# Designing an antibody against ribosomal protein bS18 alanine N-acetyltransferase

Our target is [ribosomal protein bS18]-alanine N-acetyltransferase from Synechococcales.

Target sequence: MVTGPAPLSLSDLAACLQLDQQALGGLWTESQWRTELQEASRPGVGLWQGEALVAMACGWLILDELHITVVAVDPQWRRLGLGQQVLAALLAEARGRAASRATLEVATGNGAARGLYARFGFRDAGIRRGYYRSGEDALIQWLDLRT

Starting antibody Fv, numbered sequentially along each chain: VH: EVQLQESGPSLVKPSQTLSLTCSVTGDSVKKHPWSWIRKFPGNKLEYMGYISSDGYTVYHPSLKSRISITRDTSKNQYYLQLNSVTTEDTATYYCARSYLDYWGQGTSVTVSS VL: DIVLTQSPATLSVTPGDSVSLSCRASQSVIERLHWYQQKSHESPRLLIKYVDERASGIPSRFSGSGSGTDFTLSINSVETEDFGMYFCQQISSQPLTFGGGTKLEIK

Predicted structure:
């Protein structure tokens, strides 16, 4: 049974590192994850199957804007709506903290992530060409949180 | 109508602490991030930092060792404290709401012997 | 730190002229760029947020455009009340930074 969503904390460090490796190929180091989990301006939420973290979403609050930095789902748990659940929870936390807008970057070729964001109403705001190491462009999107 | 008003000394001696108050009416200091910005002679703006709706603070790295932003929600005020000032801290200081959509009038502070 | 370079430093125009003010970022600000106006002896006023979204009460003669690192504030048919300083600001990454400003003055 999947439980949560629940706030991530420093006690979840090992779980975040494991999911990051499995879903994202190791986006951040242990030191970077420690900072993410300790900073009040960096909310994160997770979904759990037993003791395993199976999905997470993280962001940075800058003034009253949420910059979404991570949405990750364990590959063995994809297509069960978990990405939608963690993203919804992160957005709800940001709203409760007076955020008025959320923003993110997504690879133009990442159809699954773009489809998820479209269901939340994220709109295109620009393209950063050659943003990723692969040379792929990043699509910049935003969502008004006040409606 | 949201209004912000800075108050504090206009003259501070080097090595002393600069203390400023921002009084807010028409809104709550609990509801938004609240910022301090300064404008140096020569029209250069610097974003000094803010206090969030949750009460956590974010500071410009060059100021982190000597800046403090605090608030008193019962008085609907928030504060700037800048320690160990030098003449290079001479500026007009502004308080402002979140997107900087509401600014105070600004208060001119000179740091001089 | 993201450096914002505004040009020109001074722009002299006659009321009724249309003008463009430039803001260039040292790295992408992912459309998190705002514009402010500051007239003599006044506080800054927010004009444009997020590149092209006019703030409340801002006349339609003000518009913004751009993406990535290159941004423009346009003023169609400058009015006498528009003279003053214009600043861009990024909120993409800490520390939050402002451009050096463009002075719009009467010719």
């Amino acid at each position: 049974m999947v439980t949560g969503p629940a706030p991530l904390s420093l006690s979840d460090l090992a779980a975040c590192l494991q999911l990051d490796q499995q879903a994202l190929g190791g986006l951040w180091t242990e030191s970077q994850w420690r900072t993410e989990l300790q900073e009040a301006s960096r909310p994160g939420v997770g979904l759990w199957q037993g003791e395993a973290l199976v999905a997470m979403a993280c962001g940075w609050l800058i003034l009253d804007e949420l910059h979404i930095t991570v949405v990750a789902v364990d590959p063995q748990w994809r297509r069960l709506g978990l990405g939608q659940q963690v993203l919804a929870a992160l957005l709800a936390e940001a709203r409760g903290r007076a955020a008025s807008r959320a923003t993110l970057e997504v690879a133009t070729g990442n159809g699954a992530a773009r489809g998820l964001y479209a269901r939340f109403g994220f709109r295109d705001a620009g393209i950063r060409r050659g943003y990723y190491r692969s040379g792929e462009d990043a699509l910049i999107q935003w969502l008004d949180l006040r409606t | 109508e949201v209004q912000l008003q800075e108050s504090g000394p206009s003259l501070v001696k080097p090595s002393q602490t600069l203390s400023l108050t921002c009084s807010v009416t028409g809104d709550s200091v609990k509801k938004h991030p609240w910022s301090w910005i300064r404008k140096f002679p020569g029209n250069k703006l610097e974003y000094m930092g803010y206090i969030s709706s949750d009460g956590y603070t974010v500071y410009h790295p060059s100021l982190k060792s000597r800046i403090s932003i605090t608030r008193d929600t019962s008085k609907n005020q928030y504060y700037l404290q800048l320690n160990s000032v030098t003449t290079e801290d001479t500026a007009t200081y502004y308080c402002a709401r979140s997107y900087l959509d509401y600014w105070g009038q600004g208060t001119s502070v000179t740091v001089s012997s | 730190d993201i450096v914002l370079t505004q040009s020109p430093a001074t722009l002299s125009v006659t009321p009724g002229d249309s003008v463009s003010l430039s803001c260039r970022a040292s790295q992408s600000v992912i459309e998190r760029l705002h514009w402010y106006q500051q007239k003599s002896h006044e506080s800054p006023r927010l004009l444009i947020k997020y590149v092209d979204e006019r703030a409340s009460g801002i006349p339609s003669r003000f518009s913004g455009s751009g993406s990535g690192t290159d941004f423009t504030l346009s003023i169609n048919s400058v009015e006498t009340e528009d003279f003053g300083m214009y600043f861009c600001q990024q909120i993409s990454s800490q520390p939050l930074t402002f451009g050096g400003g463009t002075k719009l003055e009467i010719k």

The structures are models, and every effect on binding is a computed estimate that no experiment has checked.

## 1. Both Tyr50 residues and heavy-chain Tyr99

We begin by changing heavy-chain Tyr50 to Ile, heavy-chain Tyr99 to Lys and light-chain Tyr50 to Phe. Heavy-chain Tyr50, in CDR-H2, hydrogen-bonds to the backbone of target Leu61 and Leu63. Tyr99, in CDR-H3, contacts target Asp64 and Ser100, while light-chain Tyr50 lies against target Glu65 and Arg101.

This mutant scores far below the parent sequence, with no reliable bound model. Isoleucine cannot make those side-chain hydrogen bonds, but any of the changes could be responsible.

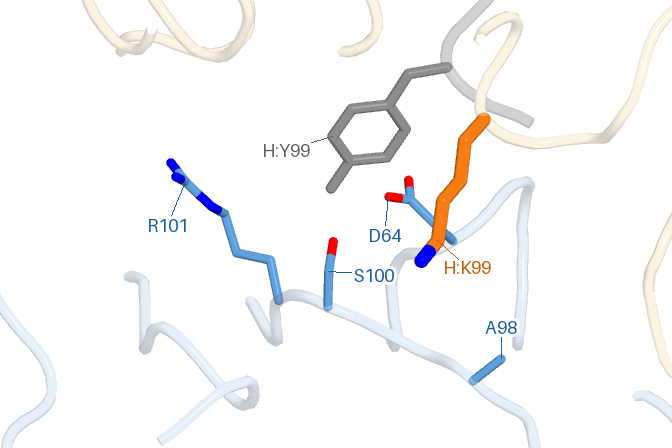
Heavy-chain Tyr99 (gray) to Lys (orange), with target Asp64, Ser100 and Arg101 in blue. Only one of the repeated predictions is pictured each time, with dashes for its possible hydrogen bonds; the description keeps to bonds found in a majority of the models.

## 2. Heavy-chain Tyr99 and light-chain Gln94

Now take heavy-chain Tyr99 to Ser, replacing the ring against target Asp64, and light-chain Gln94 to Leu, at a CDR-L3 position with no lasting contact.

The pair ranks higher and becomes the parent sequence. Ser99 only grazes target Asp64, and Leu94 brushes target Ile62. Heavy-chain Tyr47 gains packing on target Leu63, while light-chain Ser28 loses packing on target Arg128. Better cover for the hydrophobic Ile62 and Leu63 may explain the gain.

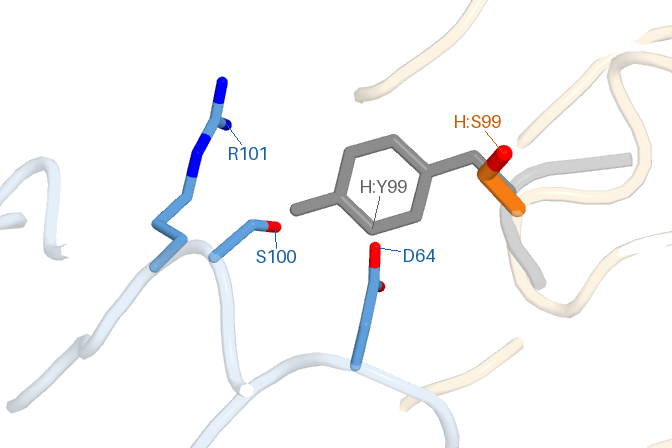
Heavy-chain Tyr99 to Ser, beside target Asp64, Ser100 and Arg101.

## 3. Heavy-chain Tyr50 and Ser53, light-chain Ser28

Here we have heavy-chain Tyr50 to Phe, heavy-chain Ser53 to Ile and light-chain Ser28 to Lys. Tyr50 hydrogen-bonds to the target backbone at Leu61 and Leu63, Ser53 to the backbone at Arg97, and Ser28 to target Arg128.

The combination is computed to be strongly unfavorable, and its pose is uncertain. Each change removes a bonding hydroxyl, and the lysine may also be repelled by target Arg128.

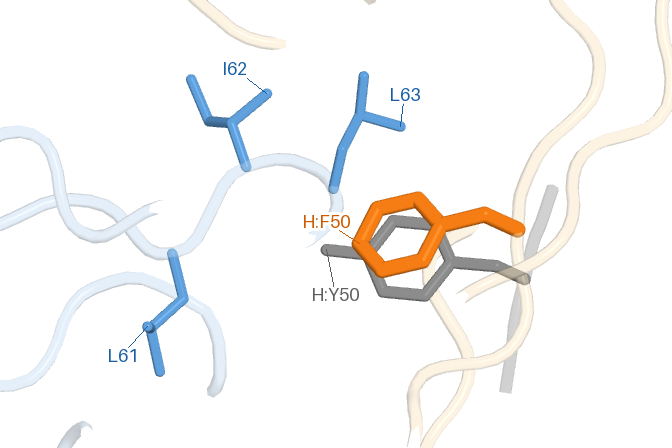
Heavy-chain Tyr50 to Phe, with target Leu61, Ile62 and Leu63.

## 4. Heavy-chain Asp54, Tyr56 and Ser98, light-chain Ile91

Next come heavy-chain Asp54 to Glu, Tyr56 to Asn and Ser98 to Trp, plus light-chain Ile91 to Val. Asp54 forms a salt bridge with target Arg97, and Tyr56 rests on target Ala40, Ser41 and Arg97. Ser98 sits against target Leu63, which Ile91 touches lightly.

The mutant ranks much lower, leaving no dependable pose to inspect. Tryptophan may be too large beside target Leu63, although we cannot separate it from the other changes.

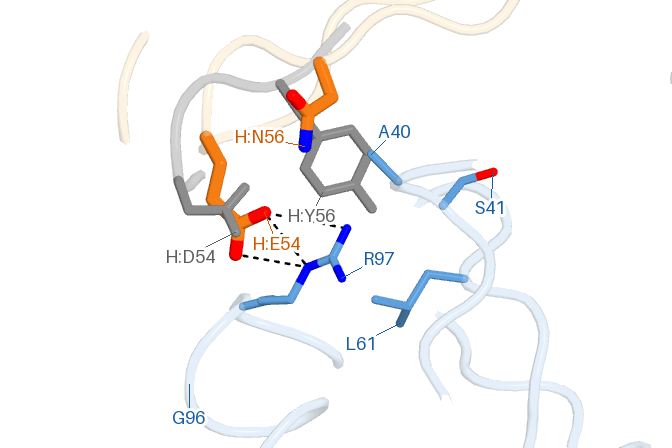
Heavy-chain Tyr56 to Asn and Asp54 to Glu, near target Ala40, Ser41 and Arg97.

## 5. Heavy-chain Ser98, light-chain Ile30 and Glu31

Consider heavy-chain Ser98 to Gly, next to target Leu63, together with light-chain Ile30 to Ser and Glu31 to Ile. In CDR-L1, Ile30 lies against target Glu105, and Glu31 against target Ile140.

This one scores above the parent sequence, so we carry it forward. Ser30 hydrogen-bonds to target Glu105, Ile31 packs on target Ile140, and Gly98 scarcely meets target Leu63. Heavy-chain Tyr47 and light-chain Arg32 lose some packing. The likely benefit is better matching, with a hydroxyl facing a carboxylate and a hydrocarbon facing a hydrocarbon.

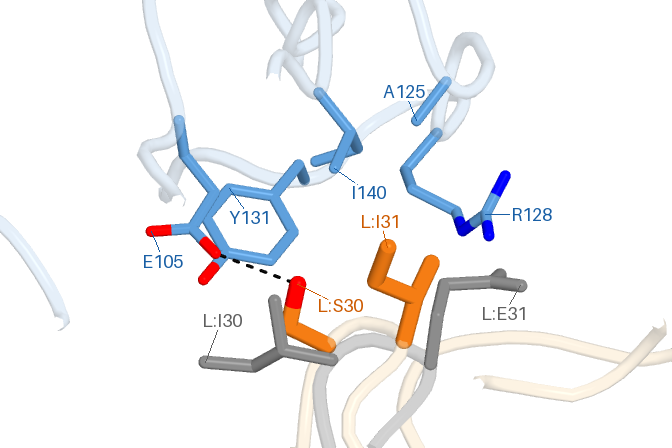
Light-chain Ile30 to Ser and Glu31 to Ile, with target Glu105, Arg128 and Ile140.

## 6. Heavy-chain Tyr50, Ser53 and Gly98, light-chain Leu96

The changes are heavy-chain Tyr50 to Phe, Ser53 to Gln and Gly98 to Val, with light-chain Leu96 to Ile. Tyr50 and Ser53 bond to the target backbone at Leu63 and Arg97, respectively. Gly98 skims target Leu63, and Leu96 covers target Ile62 and Leu63.

The result falls far below the parent sequence, without a trustworthy pose. Every mutant lacking the heavy-chain Tyr50 hydroxyl has gone this way, which suggests that it matters, though it is never removed alone.

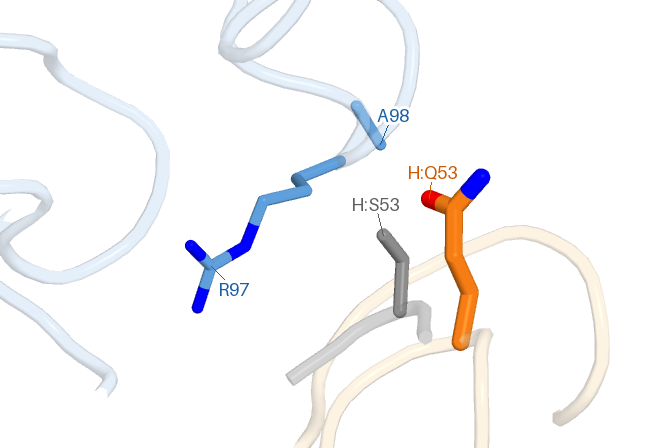
Heavy-chain Ser53 to Gln, superimposed on the parent's pose beside target Arg97 and Ala98.

## 7. Heavy-chain Tyr56

Let's look at heavy-chain Tyr56 to Gln by itself. In the current parent, the ring makes only glancing contact with target Ser41, Leu61 and Arg97.

The two rank about level, and we keep the parent sequence. Gln56 just reaches target Ala40, so the ring seems to contribute little here.

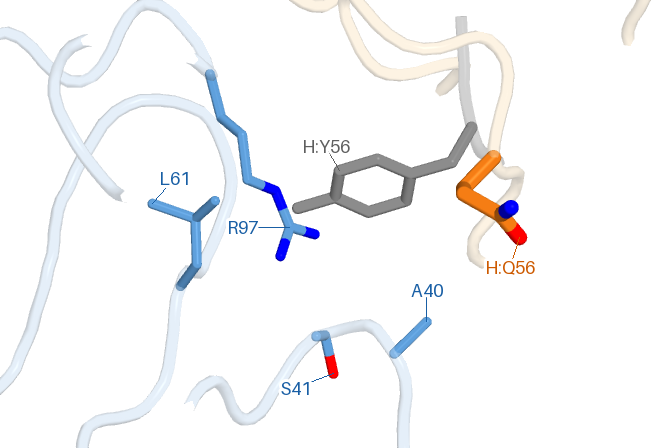
Heavy-chain Tyr56 to Gln, among target Ala40, Ser41, Leu61 and Arg97.

## 8. Light-chain Ile31 and Glu53

We pair light-chain Ile31 to Leu with light-chain Glu53 to Asp. Ile31 packs on target Ile140, and Glu53, in CDR-L2, forms a salt bridge with target Arg101.

The computed effect is roughly neutral, so the parent stays. Leu31 spreads across target Ala125, Ile140 and Trp142, while the shorter Asp53 loses the bridge. These effects may cancel, or both may be small.

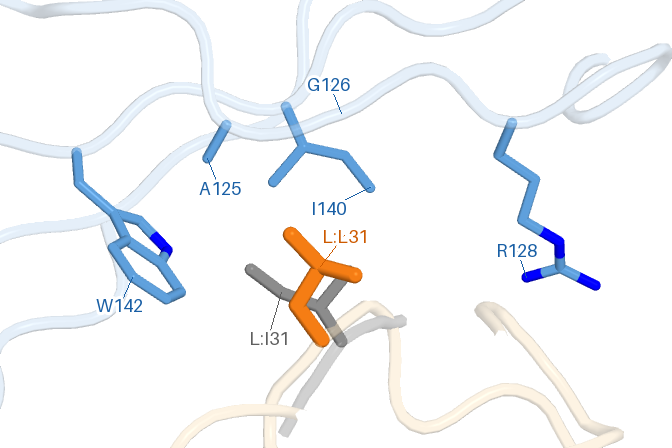
Light-chain Ile31 to Leu, with target Ala125, Ile140 and Trp142.

## 9. Light-chain Ile91

What about light-chain Ile91 to Gln? This CDR-L3 isoleucine sits in loose contact with target Ile62, Leu63, Glu65 and His67.

The change is computed to be favorable and gives us a new parent sequence. Gln91 packs on target Leu63 and hydrogen-bonds to target Glu65, although heavy-chain Ser53 loses its bond to the target Arg97 backbone. Here we can credit a single change. Glutamine probably suits this mixed surface because it offers a carbon stem and a polar tip.

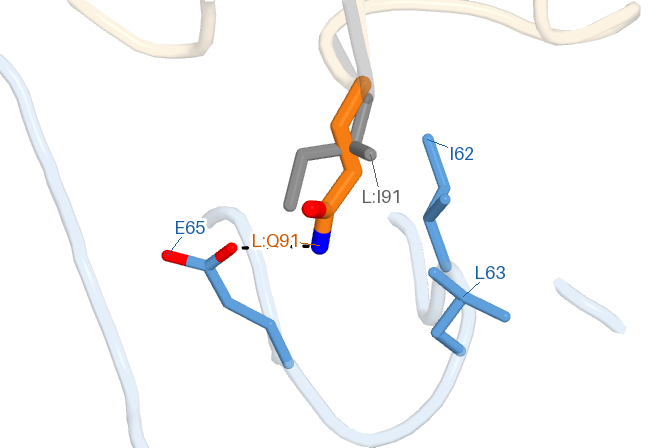
Light-chain Ile91 to Gln, beside target Ile62, Leu63 and Glu65.

## 10. Heavy-chain Gly98, light-chain Ile31, Leu94 and Leu96

This mutant combines heavy-chain Gly98 to Arg with light-chain Ile31 to Val, Leu94 to Val and Leu96 to Ser. Gly98 grazes target Leu63, and Ile31 contacts target Arg128 and Ile140. Leu94 and Leu96 cover target Ile62 and Leu63, respectively.

It scores far lower, and the model settles on no convincing pose. Arginine may crowd target Leu63, while the smaller light-chain residues may leave hydrophobic surface uncovered.

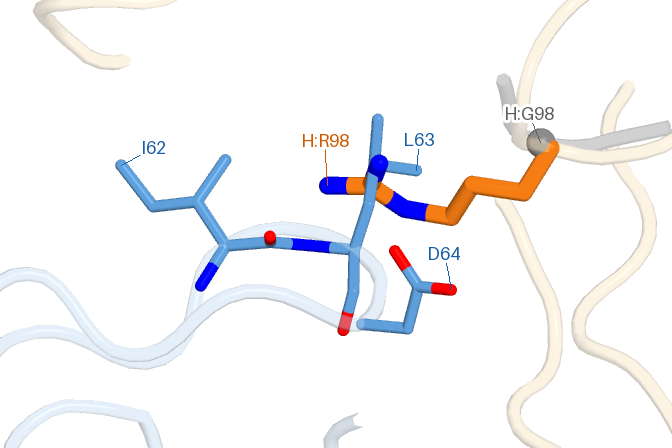
Heavy-chain Gly98 to Arg, overlaid on the parent's pose near target Ile62, Leu63 and Asp64.

## 11. Light-chain Ser30, Ile31 and Tyr50

Within the light chain, we change Ser30 to Thr, Ile31 to His and Tyr50 to Val. Ser30 bonds to target Glu105, and Ile31 rests on target Arg128 and Ile140. Tyr50 bonds to target Glu65 and packs on target Trp142.

The mutant ranks below the parent sequence. Thr30 now lies against target Tyr131, and His31 takes over the bond to target Glu105 while still contacting Ile140. Val50 makes a backbone hydrogen bond to target Arg128. These new contacts may not repay the loss of the tyrosine's ring and hydroxyl.

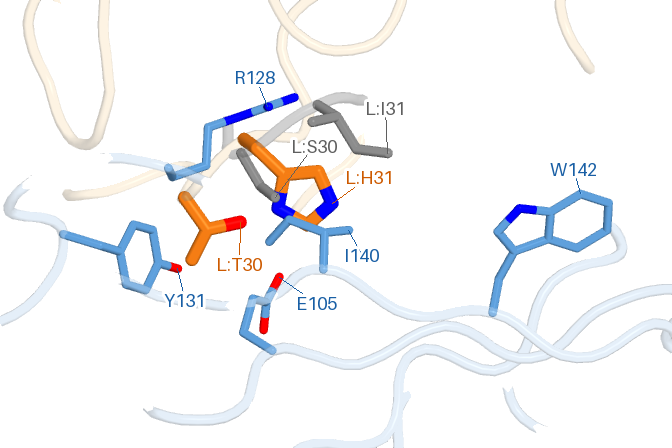
Light-chain Ile31 to His and Ser30 to Thr, with target Glu105, Tyr131 and Ile140.

## 12. Heavy-chain Pro33 and Ser53, light-chain Arg32 and Ser92

Now we try heavy-chain Pro33 to Val and Ser53 to Gly, with light-chain Arg32 to Lys and Ser92 to Ala. Pro33, in CDR-H1, packs on target Leu63 and Asp64. Arg32 bonds to target His67 and Thr103 and pairs with Glu105. Ser53 lightly touches target Arg97 and Ala98, as Ser92 does target Trp60, Ile62 and His67.

Together they score above the parent sequence, and all are retained. Val33 packs on target Leu63 and Ala98. Lys32 keeps the hydrogen bonds but forms its salt bridge with target Glu65, while Gly53 and Ala92 remain marginal contacts.

Elsewhere, heavy-chain Tyr47 returns to target Leu63 and light-chain Ser28 bonds to target Arg128. Against that, light-chain Ser30 loses its bond to target Glu105, and light-chain Lys49 approaches the like-charged target Arg101. Better packing and the relocated bridge plausibly outweigh these costs.

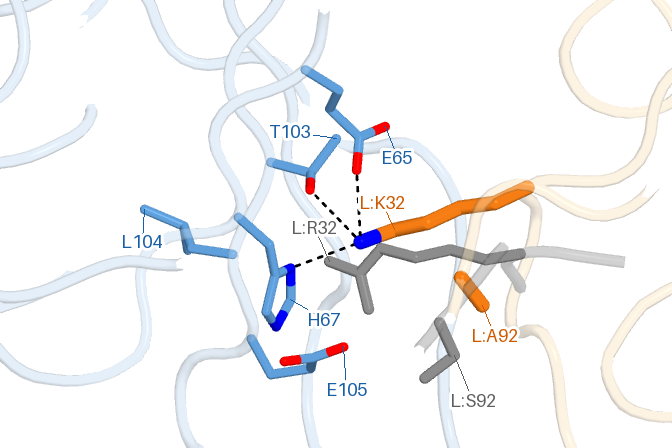
Light-chain Arg32 to Lys and Ser92 to Ala, near target Glu65, His67, Thr103 and Glu105.

## 13. Heavy-chain Lys30 and light-chain Leu96

Take heavy-chain Lys30 to Thr and light-chain Leu96 to Val. Lys30 has no persistent target contact, whereas Leu96 packs on target Leu63.

The pair is computed to be unfavorable. Thr30 stays clear of the target, and Val96 still reaches target Leu63, but the surrounding bonds shift. Heavy-chain Tyr50 switches to the target Leu61 backbone, and heavy-chain Ser99 bonds to target Asp64 in place of light-chain Gln91. Heavy-chain Asp54 loses its bridge to target Arg97. Perhaps the shorter valine lets the interface reseat less well.

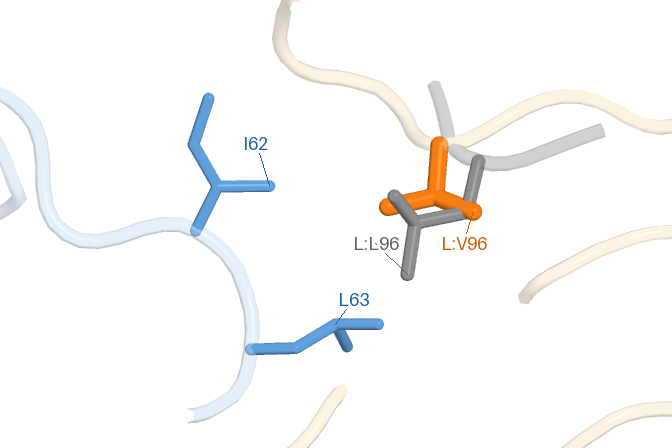
Light-chain Leu96 to Val, beside target Ile62 and Leu63.

## 14. Heavy-chain Tyr56, light-chain Ile31, Lys32 and Gln91

Here heavy-chain Tyr56 to Thr joins light-chain Ile31 to Phe, Lys32 to Arg and Gln91 to Leu. Tyr56 rests on target Ala40 and Ser41, and Ile31 on target Ile140. Lys32 engages target Glu65, His67 and Thr103. Gln91 now bonds to target Asp64 and the Ile62 backbone, besides packing on Leu63.

This mutant ranks far lower. Thr56 only brushes target Ala40, and light-chain Ser28 loses its bond to target Arg128. Phe31 adds target Trp142, and Arg32 bridges target Glu65 and Glu105. Leu91 keeps the packing but loses the hydrogen bonds. That is a reasonable suspect, since glutamine also outranked isoleucine here.

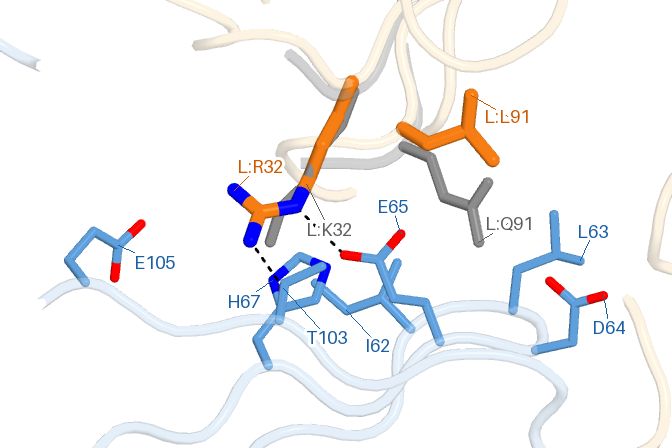
Light-chain Lys32 to Arg and Gln91 to Leu, with target Ile62, Leu63, Asp64, Glu65 and Glu105.

## 15. Heavy-chain His32 and light-chain Arg54

We turn to heavy-chain His32 to Ala and light-chain Arg54 to Leu. His32 skims target Ala98, and Arg54 has no regular contact.

The mutant scores about even with the parent sequence, which we keep. Ala32 grazes target Ala98 and Arg146, and Leu54 makes no lasting contact. Both positions appear peripheral.

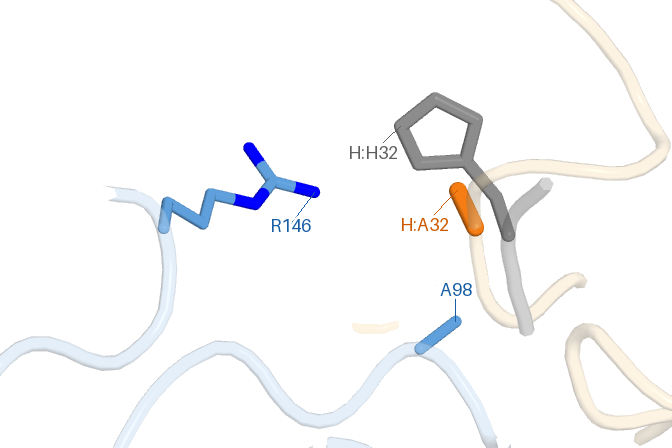
Heavy-chain His32 to Ala, near target Ala98 and Arg146.

## What this target asks of a binder

Our best design is mutant 12, which also carries the changes from mutants 2, 5 and 9. It ranks far above the start and has a confidently predicted interface.

Final sequence: VH: EVQLQESGPSLVKPSQTLSLTCSVTGDSVKKHVWSWIRKFPGNKLEYMGYISGDGYTVYHPSLKSRISITRDTSKNQYYLQLNSVTTEDTATYYCARGSLDYWGQGTSVTVSS VL: DIVLTQSPATLSVTPGDSVSLSCRASQSVSIKLHWYQQKSHESPRLLIKYVDERASGIPSRFSGSGSGTDFTLSINSVETEDFGMYFCQQQASLPLTFGGGTKLEIK

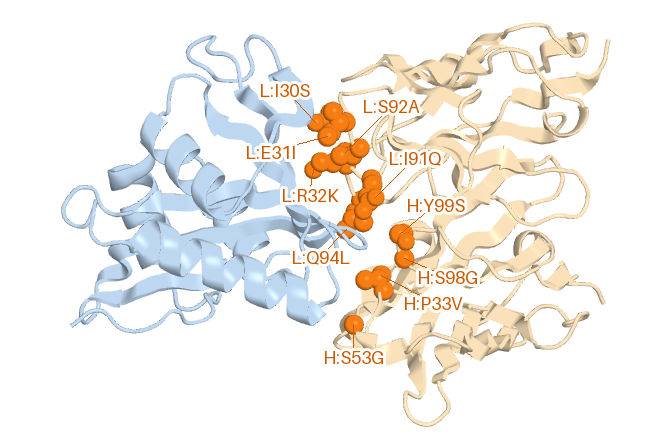
The final complex, with the target pale blue, the antibody pale orange and the changed side chains as orange spheres.

The predictions favor surrounding target Ile62 and Leu63 with hydrophobic side chains: heavy-chain Val33, Tyr47 and Tyr50, and light-chain Leu94 and Leu96. They also favor polar tips that reach the neighboring backbone, namely the heavy-chain Tyr50 hydroxyl and the light-chain Gln91 amide. Gln91 has the clearest support, because it was tested alone.

Around that center, the models favor complementary chemistry. Light-chain Lys32 and Tyr50 bond to target Glu65, heavy-chain Asp54 pairs with target Arg97, and light-chain Ile31 covers target Ile140. Light-chain Glu53 pairs with target Arg101, though that bridge may be dispensable, and heavy-chain position 56 tolerates glutamine.

The predictions argue against removing the heavy-chain Tyr50 hydroxyl, enlarging heavy-chain position 98, replacing light-chain Leu96 or putting a purely hydrophobic residue at light-chain position 91. The first three warnings rest on combined changes, so treat them as tentative.